# Designing a minibinder against a MarR-type helix-turn-helix protein

How do you grip a surface that is greasy and charged at once? This site, on a bacterial HTH MarR-type domain-containing protein, mixes aromatic and aliphatic side chains with arginines and acids. A binder has to cover the nonpolar patches without stranding charges away from water or a partner.

Target sequence: MPSQALATFIRSTFRSVWALELLLLIAGEGARSWSQAELVAALRASELIVARAIEELAAAGLVLIEQDMRVRFGPVSDDLRDMTAMTGALYARSPDKIRRMIVSAGTDGLTAFSDAFRIRKD

Starting binder, 70 residues with two helices at the interface: SLLALIREFEAGLRNYVEQVADLIDFYLRRGYTEDARDFYRESGETMEEEARRAGEVFEAQAEREARENS

Predicted complex (target, then binder):
């Protein structure tokens, strides 16, 4: 069972499985600077998928975008570095669980919407 | 208002569908066809249940607005 803090990090940080996959790829080779084309090939993704994932991760303070648009692992805090490492370990053990956590964050608004009105029925 | 509630639900559903599509795309690009199919079915069930719940909310709100306008 992931801790509440780790679960919150995963649900709030990754809007897609692609963002998670990209982060864990570059974190595994933390000194490496990646071109976007290298990321597309390594992830078996598209230019659009990679570009969106990079924007999300940069906004979260997890990757650095270098001058020639190359990307490297660059968490802005030790906490984010630790959360990334813990996410990677959990993903290796339970990939389907983590993927579902990312998608289920999208249902939180739907469920909260319905539950709020159900409570008001009383 | 009822229209505001419908738009709020639609926005949440759109966001969910986009995330489902991302995961299905990931599965298909990796050749995980059975996982993609299973998740598509599961996500359809989720959307059906949430739509049913939202319908109850919409009906209650429509009845409230009808009484306020009569």

All structures here are computed, and all outcomes come from evaluating their interfaces rather than from measurement. Each design mutates the baseline, the best binder so far, and is compared with it. Residues belong to the binder unless labelled as the target's.

## Design 1: F26Y/R30M/F39L/R64V

Phe26 rests against target Val17, Trp18, Glu21 and Arg99. Arg30 forms a salt bridge with target Glu21 and a hydrogen bond to the target's Leu43 backbone. Phe39 touches target Val103, and Arg64 lies near target Arg120.

For this variant, the predicted strength of binding shrinks sharply. Tyr26 keeps its packing and adds a hydrogen bond to target Glu21, but Met30 only leans on target Arg44. Leu39 and Val64 contribute little. Losing Arg30's polar bonds is a plausible cost, though four simultaneous mutations prevent a firm attribution.

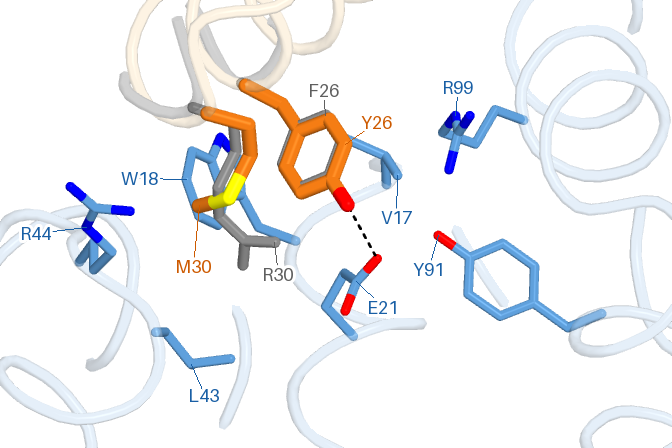
F26Y/R30M near target Trp18, Glu21 and Leu43, with old side chains gray, new ones orange and target residues blue. Dashes in these pictures mark polar contacts in a single prediction; a bond that most other predictions lack is treated as absent in the text.

## Design 2: L13K/R53E

Leu13 grazes target Leu110, while Arg53, on the second helix, sits close to the like charge of target Arg118.

Predicted affinity is roughly maintained, and the baseline stays. Glu53 forms a salt bridge with target Arg118, and Lys13 remains marginal. An exposed ion pair may earn little because water already solvates both partners.

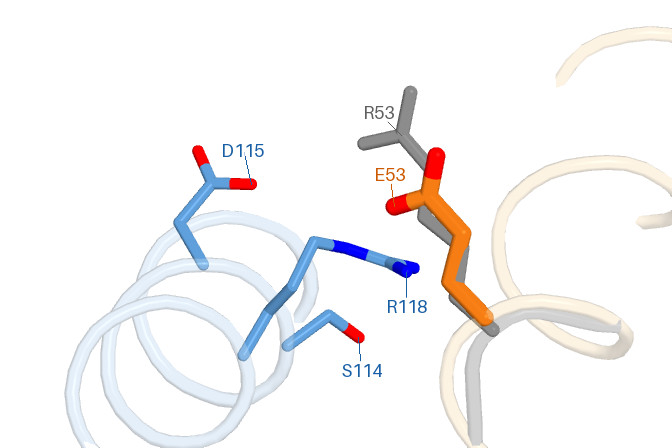
R53E beside target Ser114, Asp115 and Arg118.

## Design 3: E8L/A21R

Glu8 lies against target Phe113, and Ala21 has no stable contact.

The computed consequence for complex formation is essentially nil, so neither mutation is kept. Leu8 touches the same ring, and Arg21 finds no partner. Glutamate's methylene groups may already supply the packing that leucine offers.

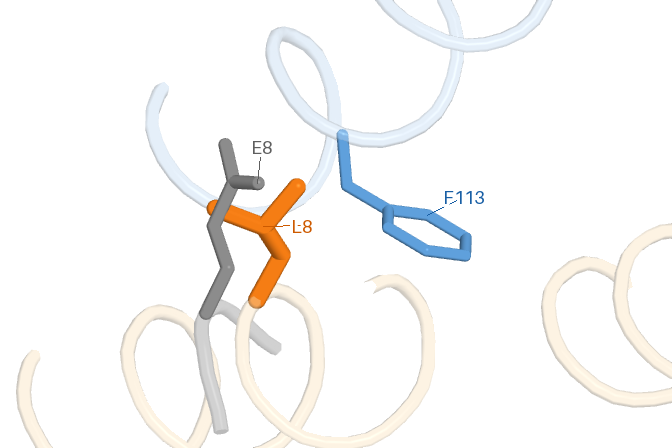
E8L next to target Phe113.

## Design 4: F26W/R29L/E50D/R53K

Phe26 occupies its patch around target Trp18, and Arg29 spans target Trp18 and Ala45. Glu50 touches target Leu110, and Arg53 neighbors target Arg118.

This binder is predicted to underperform the baseline. Trp26 and Asp50 retain the old partners, but Leu29 no longer reaches target Ala45 and Lys53 makes no lasting contact. Tyr27 also leaves target Arg99. The larger ring gains no new partner, and the shorter reach at 29 may contribute to the loss.

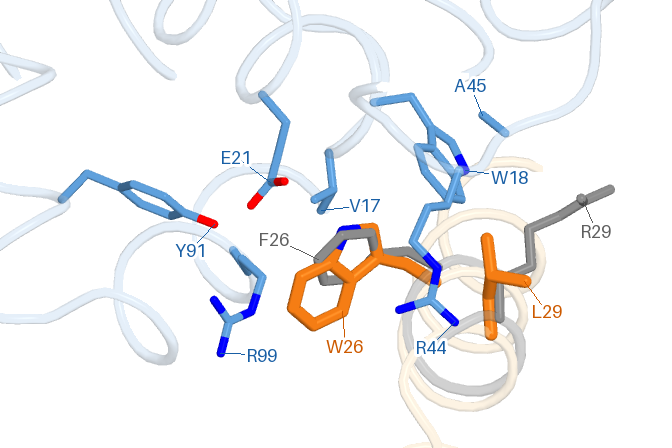
F26W/R29L among target Val17, Trp18, Glu21 and Ala45.

## Design 5: L5F/F9L/F39Y/F58Y

Leu5, Phe9 and Phe58 gather around target Phe113. Phe9 also touches target Leu110, and Phe39 meets target Val103.

Here the model's verdict is much weaker binding. Phe5 and Tyr58 have no steady contact, Leu9 keeps only target Leu110, and Tyr39 barely reaches the target. Val57 also loses target Phe113. That ring is largely uncovered, which suggests that shape matters here as much as hydrophobicity.

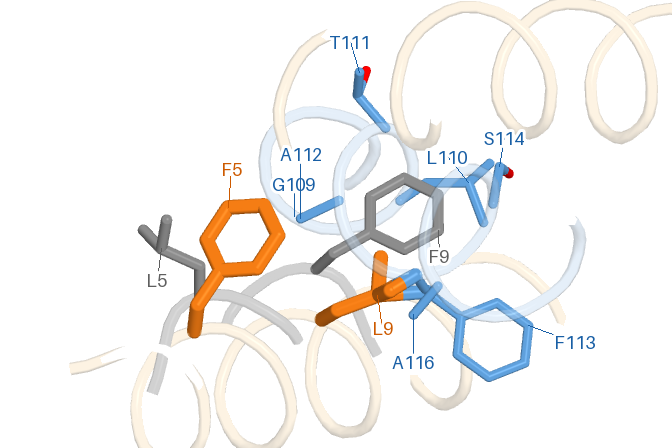
F9L/L5F near target Leu110 and Phe113, with the old binder laid onto the new pose.

## Design 6: L23V/Y27N

Leu23 nestles among target Val17, Arg99 and Val103. Tyr27 lies along target Arg99 and hydrogen-bonds to target Asp96.

For L23V/Y27N, the expected strength of binding collapses. No reliable complex is predicted, so there are no new contacts to read. Both replacements are shorter and may fail to reach across the interface, and valine also favors helices less than leucine does.

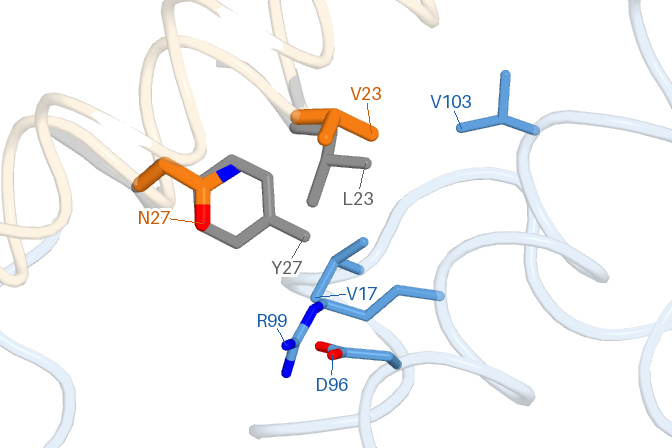
L23V/Y27N with target Val17, Asp96, Arg99 and Val103.

## Design 7: L13Y/R29I/F39Q/E50M

Leu13 and Glu50 border target Leu110, the former only lightly. Arg29 covers target Trp18 and Ala45, and Phe39 contacts target Val103.

Modelled affinity decreases steeply relative to the baseline. The binder's placement becomes uncertain, so contacts cannot explain the result. Isoleucine lacks arginine's reach at 29, but any of the four mutations could be responsible.

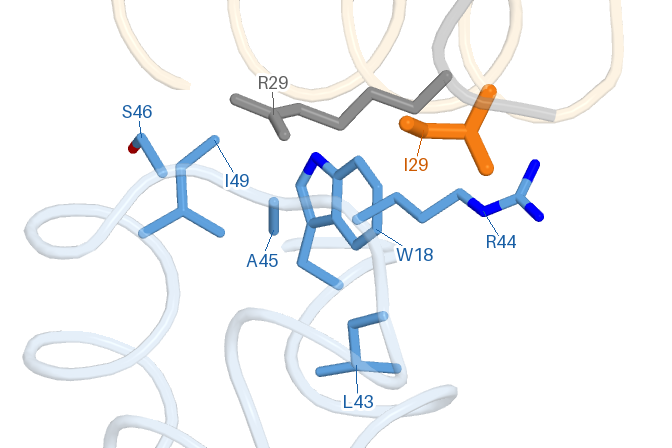
R29I near target Trp18, Arg44 and Ala45.

## Design 8: L23I/R53E

Leu23 fits between target Val17, Arg99 and Val103, and Arg53 faces target Arg118.

The predicted consequence is a large loss, with no trustworthy bound arrangement. Because R53E was tolerated in design 2, suspicion falls on Ile23. Isoleucine, like the valine in design 6, branches at the beta carbon, so this position probably needs leucine's particular shape.

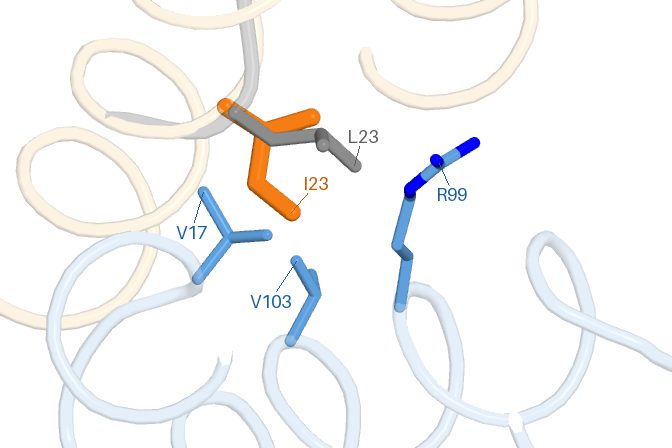
L23I among target Val17, Arg99 and Val103.

## Design 9: D25K/R29Q

Asp25 brushes target Trp18 and Ile49, while Arg29 lies over target Trp18 and Ala45.

In the prediction, this binder falls far short of the baseline. Gln29 turns to target Arg44, touching it and hydrogen-bonding to its backbone, and Lys25 only skims target Trp18. The new bond apparently cannot replace the lost cover on the tryptophan, though the charge reversal at 25 may also hurt.

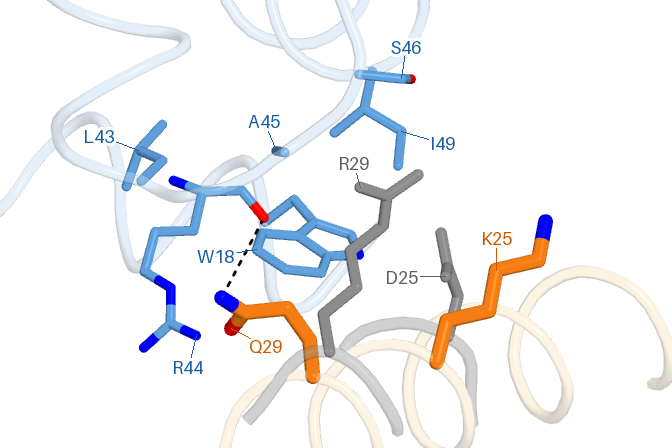
R29Q/D25K around target Trp18, Arg44 and Ile49.

## Design 10: G12L/N15R/Q19S/E50Q

Gly12 and Asn15 barely meet target Gly106, and Gly12 also grazes target Leu110. Gln19 rests on target Val103, and Glu50 on target Leu110.

The model has this variant binding better, and it becomes the baseline. Leu12 packs against target Gly109, Leu110 and Phe113. Gln50 keeps its predecessor's contact, Ser19 touches only lightly, and the binder's Arg15 approaches the like-charged Arg15 of the target. Leu12 is the likeliest contributor, since it fills a nonpolar gap and favors a helix more than glycine, but it is not tested alone.

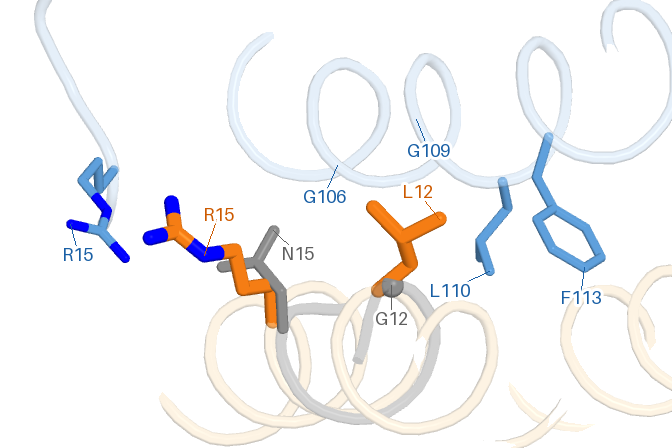
G12L/N15R near target Arg15, Gly109, Leu110 and Phe113.

## Design 11: L5Y/Y27E/R30Y/R64K

Leu5 touches target Phe113 and Phe117, and Arg64 grazes the latter. Tyr27 hydrogen-bonds to target Asp96. Arg30 bonds to target Glu21 and the target's Leu43 backbone.

For this variant, the computed strength of binding shrinks. Tyr5 keeps both rings, while Glu27 and Lys64 lack partners. Tyr30 preserves the backbone bond and packs against target Trp18 and Arg44, but gives up the salt bridge. Glu42's bridge to target Arg100 also disappears. These polar losses may outweigh the new packing.

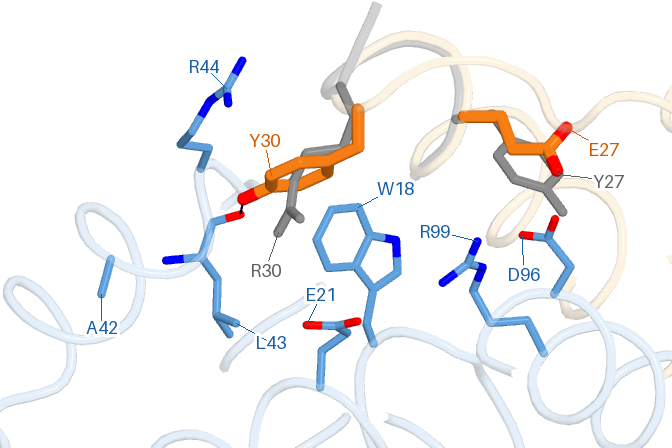
R30Y/Y27E near target Trp18, Glu21, Leu43 and Asp96.

## Design 12: V20A/F39L

Val20 barely reaches target Val103, while Phe39 packs against it.

Predicted affinity increases, and both mutations are carried into a new baseline. Ala20 still grazes target Val103, and Leu39 has no steady contact. Elsewhere, Ser19 gains a hydrogen bond to the target's Arg15 backbone, and Arg30 settles against target Arg44. Smaller side chains may let the first helix seat more comfortably. The result also suggests that F39L was not the main problem in design 1.

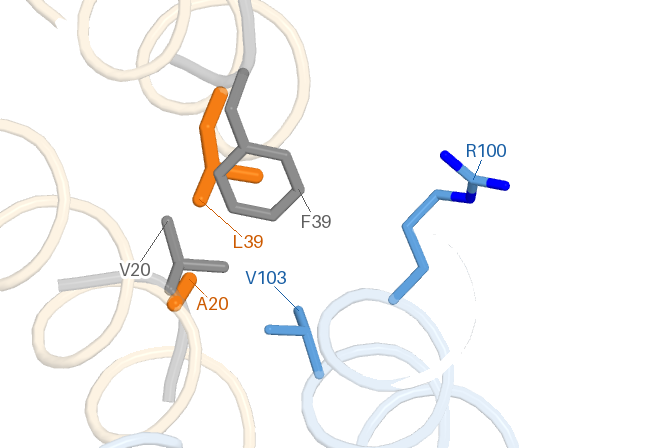
F39L/V20A beside target Arg100 and Val103.

## Design 13: A20K/D22E/R29M/R53F

Ala20 sits near target Val103. Asp22 touches target Ser16 and Trp18, with a backbone hydrogen bond to the latter. Arg29 covers target Trp18 and bonds to the target's Ala45 backbone. Arg53 now touches target Ser114 and pairs with target Asp115.

The modelled consequence is a heavy loss. Lys20 reaches target Thr107 but approaches the like charge of target Arg100, and Glu22 loses target Trp18. Met29 and Phe53 keep their packing without the polar bonds. Repulsion and missing bonds probably add up.

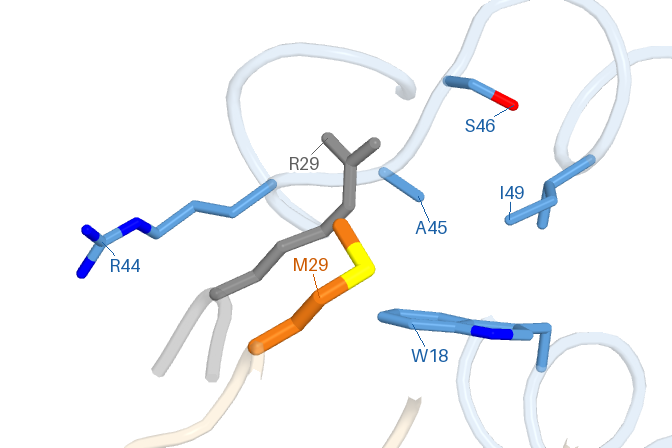
R29M near target Trp18 and Ala45.

## Design 14: D25M/R30A

Asp25 is at the fringe of target Trp18 and Ile49. Arg30 lies against target Arg44 and bonds to the target's Leu43 backbone.

This binder is expected to perform far below the baseline. Neither new residue holds a contact, and the binder shifts, with Asp22 losing its bond to target Trp18 and Arg29 its packing there. Arg30 may anchor this end of the helix, although D25M could share the blame.

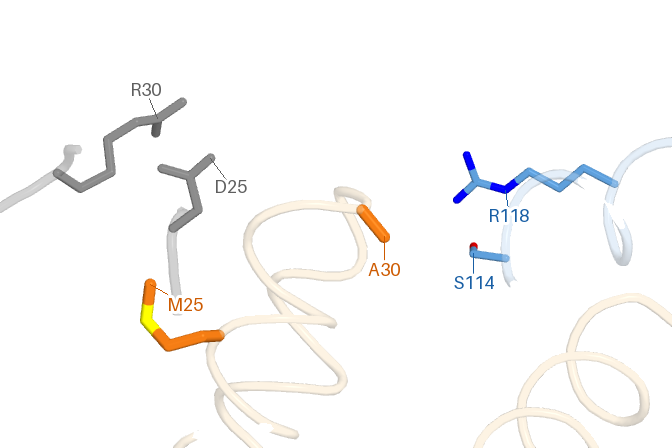
R30A/D25M with the old binder laid onto the new pose, and target Ser114 and Arg118 drawn.

## Design 15: R15L/A54K/F58L/A60Y

The binder's Arg15 neighbors the target's Arg15. Ala54 and Phe58 lightly touch target Phe113, Ala54 also grazes target Ser114, and Ala60 has no stable partner.

The prediction is much poorer binding, with no dependable placement on the target. Removing a like-charge pair does not rescue this combination. Lys54 might crowd the nonpolar patch, but no contacts are available to check that idea.

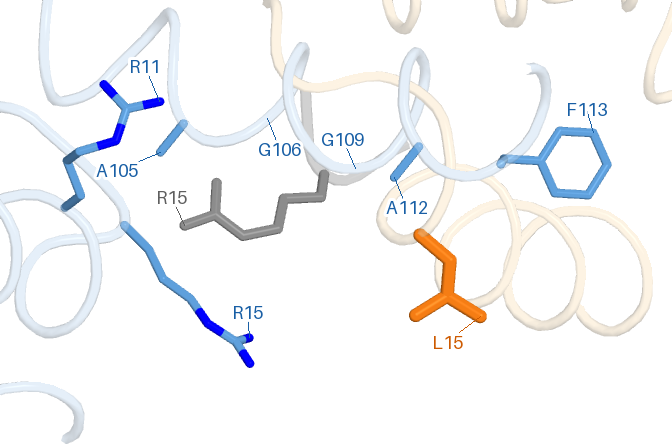
R15L near target Arg15 and Gly106, with the variant laid onto the earlier design's pose.

## Design 16: E8A/A20V/I24A/R64L

Glu8 packs against target Phe113, and Ala20 skims target Val103. Ile24 and Arg64 have no steady target contact.

For this variant, the predicted strength of binding drops greatly. Ala8 barely reaches the ring, while the other positions show unchanged contacts, which hardly explains so large a loss. Val20 reverses part of design 12, and Ala24 might weaken the binder's own packing.

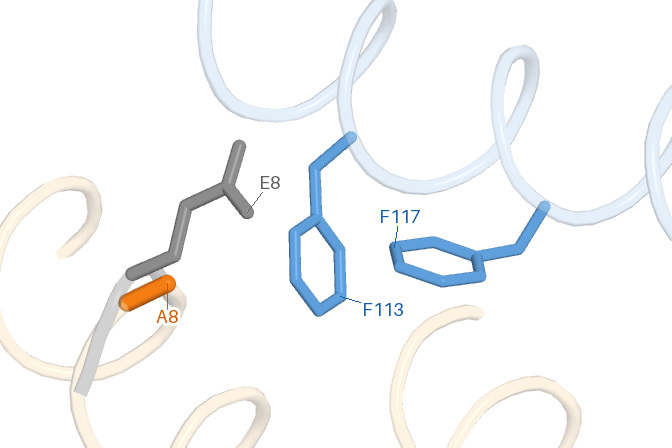
E8A beside target Phe113 and Phe117.

## Design 17: R29A/R53Y

Arg29 covers target Trp18 and Ala45 and bonds to the latter's backbone. Arg53 touches target Ser114 and bridges to target Asp115, close to target Arg118.

Computed affinity decreases. Ala29 only brushes target Trp18 and Arg44, and Tyr53 only brushes target Ser114 and Arg118. Each arginine offered a long aliphatic stem with a polar tip, and either loss could matter.

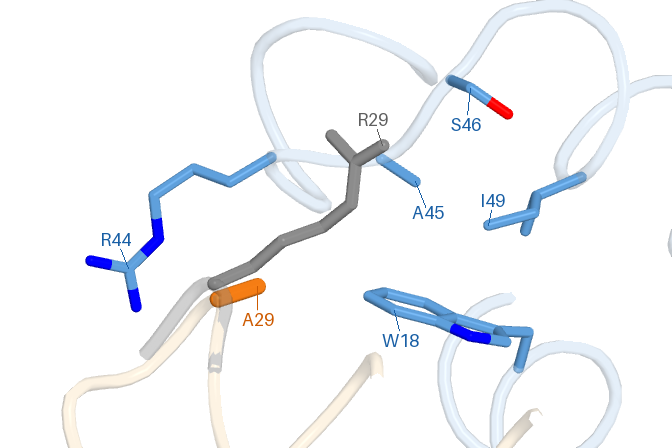
R29A near target Trp18, Arg44 and Ala45.

## Design 18: E8Y/R30P/Q50H/A60E

Glu8 contacts target Phe113, Arg30 holds the target's Leu43 backbone, Gln50 touches target Leu110, and Ala60 has no regular partner.

The predicted consequence is a severe loss, and no credible complex emerges. Proline is a natural suspect, since it disrupts helical hydrogen bonding and cannot replace arginine's bond to the target, but its effect is not isolated.

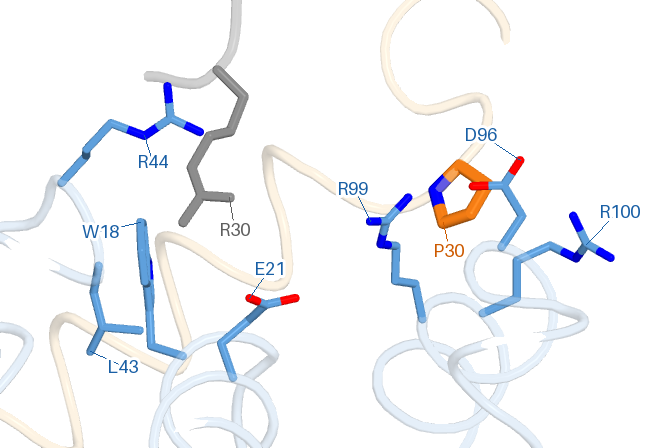
R30P near target Glu21, Leu43 and Arg44, with the variant laid onto the earlier design's pose.

## What this target wants from a binder

The best binder is design 12, which carries G12L/N15R/Q19S/V20A/F39L/E50Q. It is predicted to bind far better than the start, with a confidently modelled interface.

Final sequence: SLLALIREFEALLRRYVESAADLIDFYLRRGYTEDARDLYRESGETMEEQARRAGEVFEAQAEREARENS

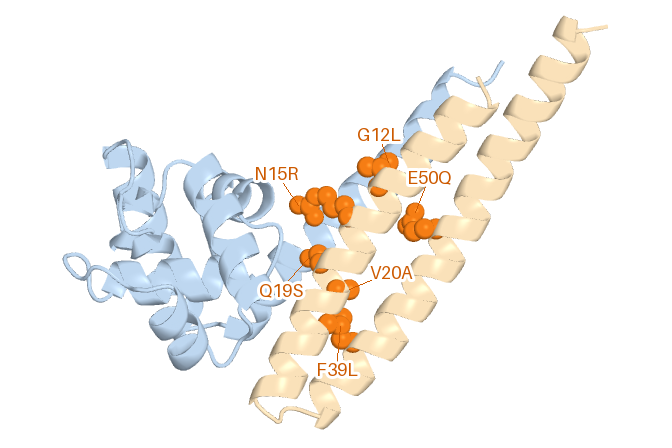
The whole final complex, with the target pale blue, the binder pale orange and side chains that differ from the start as orange spheres.

The predictions favor a continuous nonpolar face along the first helix. Leu5, Phe9 and Leu12, helped by Glu8's stem and by Val57 on the second helix, cover the patch around target Leu110 and Phe113. Tyr16 extends that cover to target Val103. Leu23, Phe26 and Tyr27 carry the region around target Val17 and Arg99, with leucine preferred at 23 and aromatic rings retained at 26 and 27. Smaller residues at 19, 20 and 39 accompany the gains, though none is tested alone.

Near target Trp18 and the loop from Arg44 to Ser46, the predictions favor side chains that both pack and hydrogen-bond: Asp22, Arg29 and Arg30. Every design replacing either arginine fares worse, always alongside other mutations.

They argue against beta-branching at 23, uncovering target Phe113, and trading those arginines for purely nonpolar residues. Charge pairing alone is a poor guide, since a new salt bridge at 53 brings no predicted gain and the best design retains several like-charge neighbors.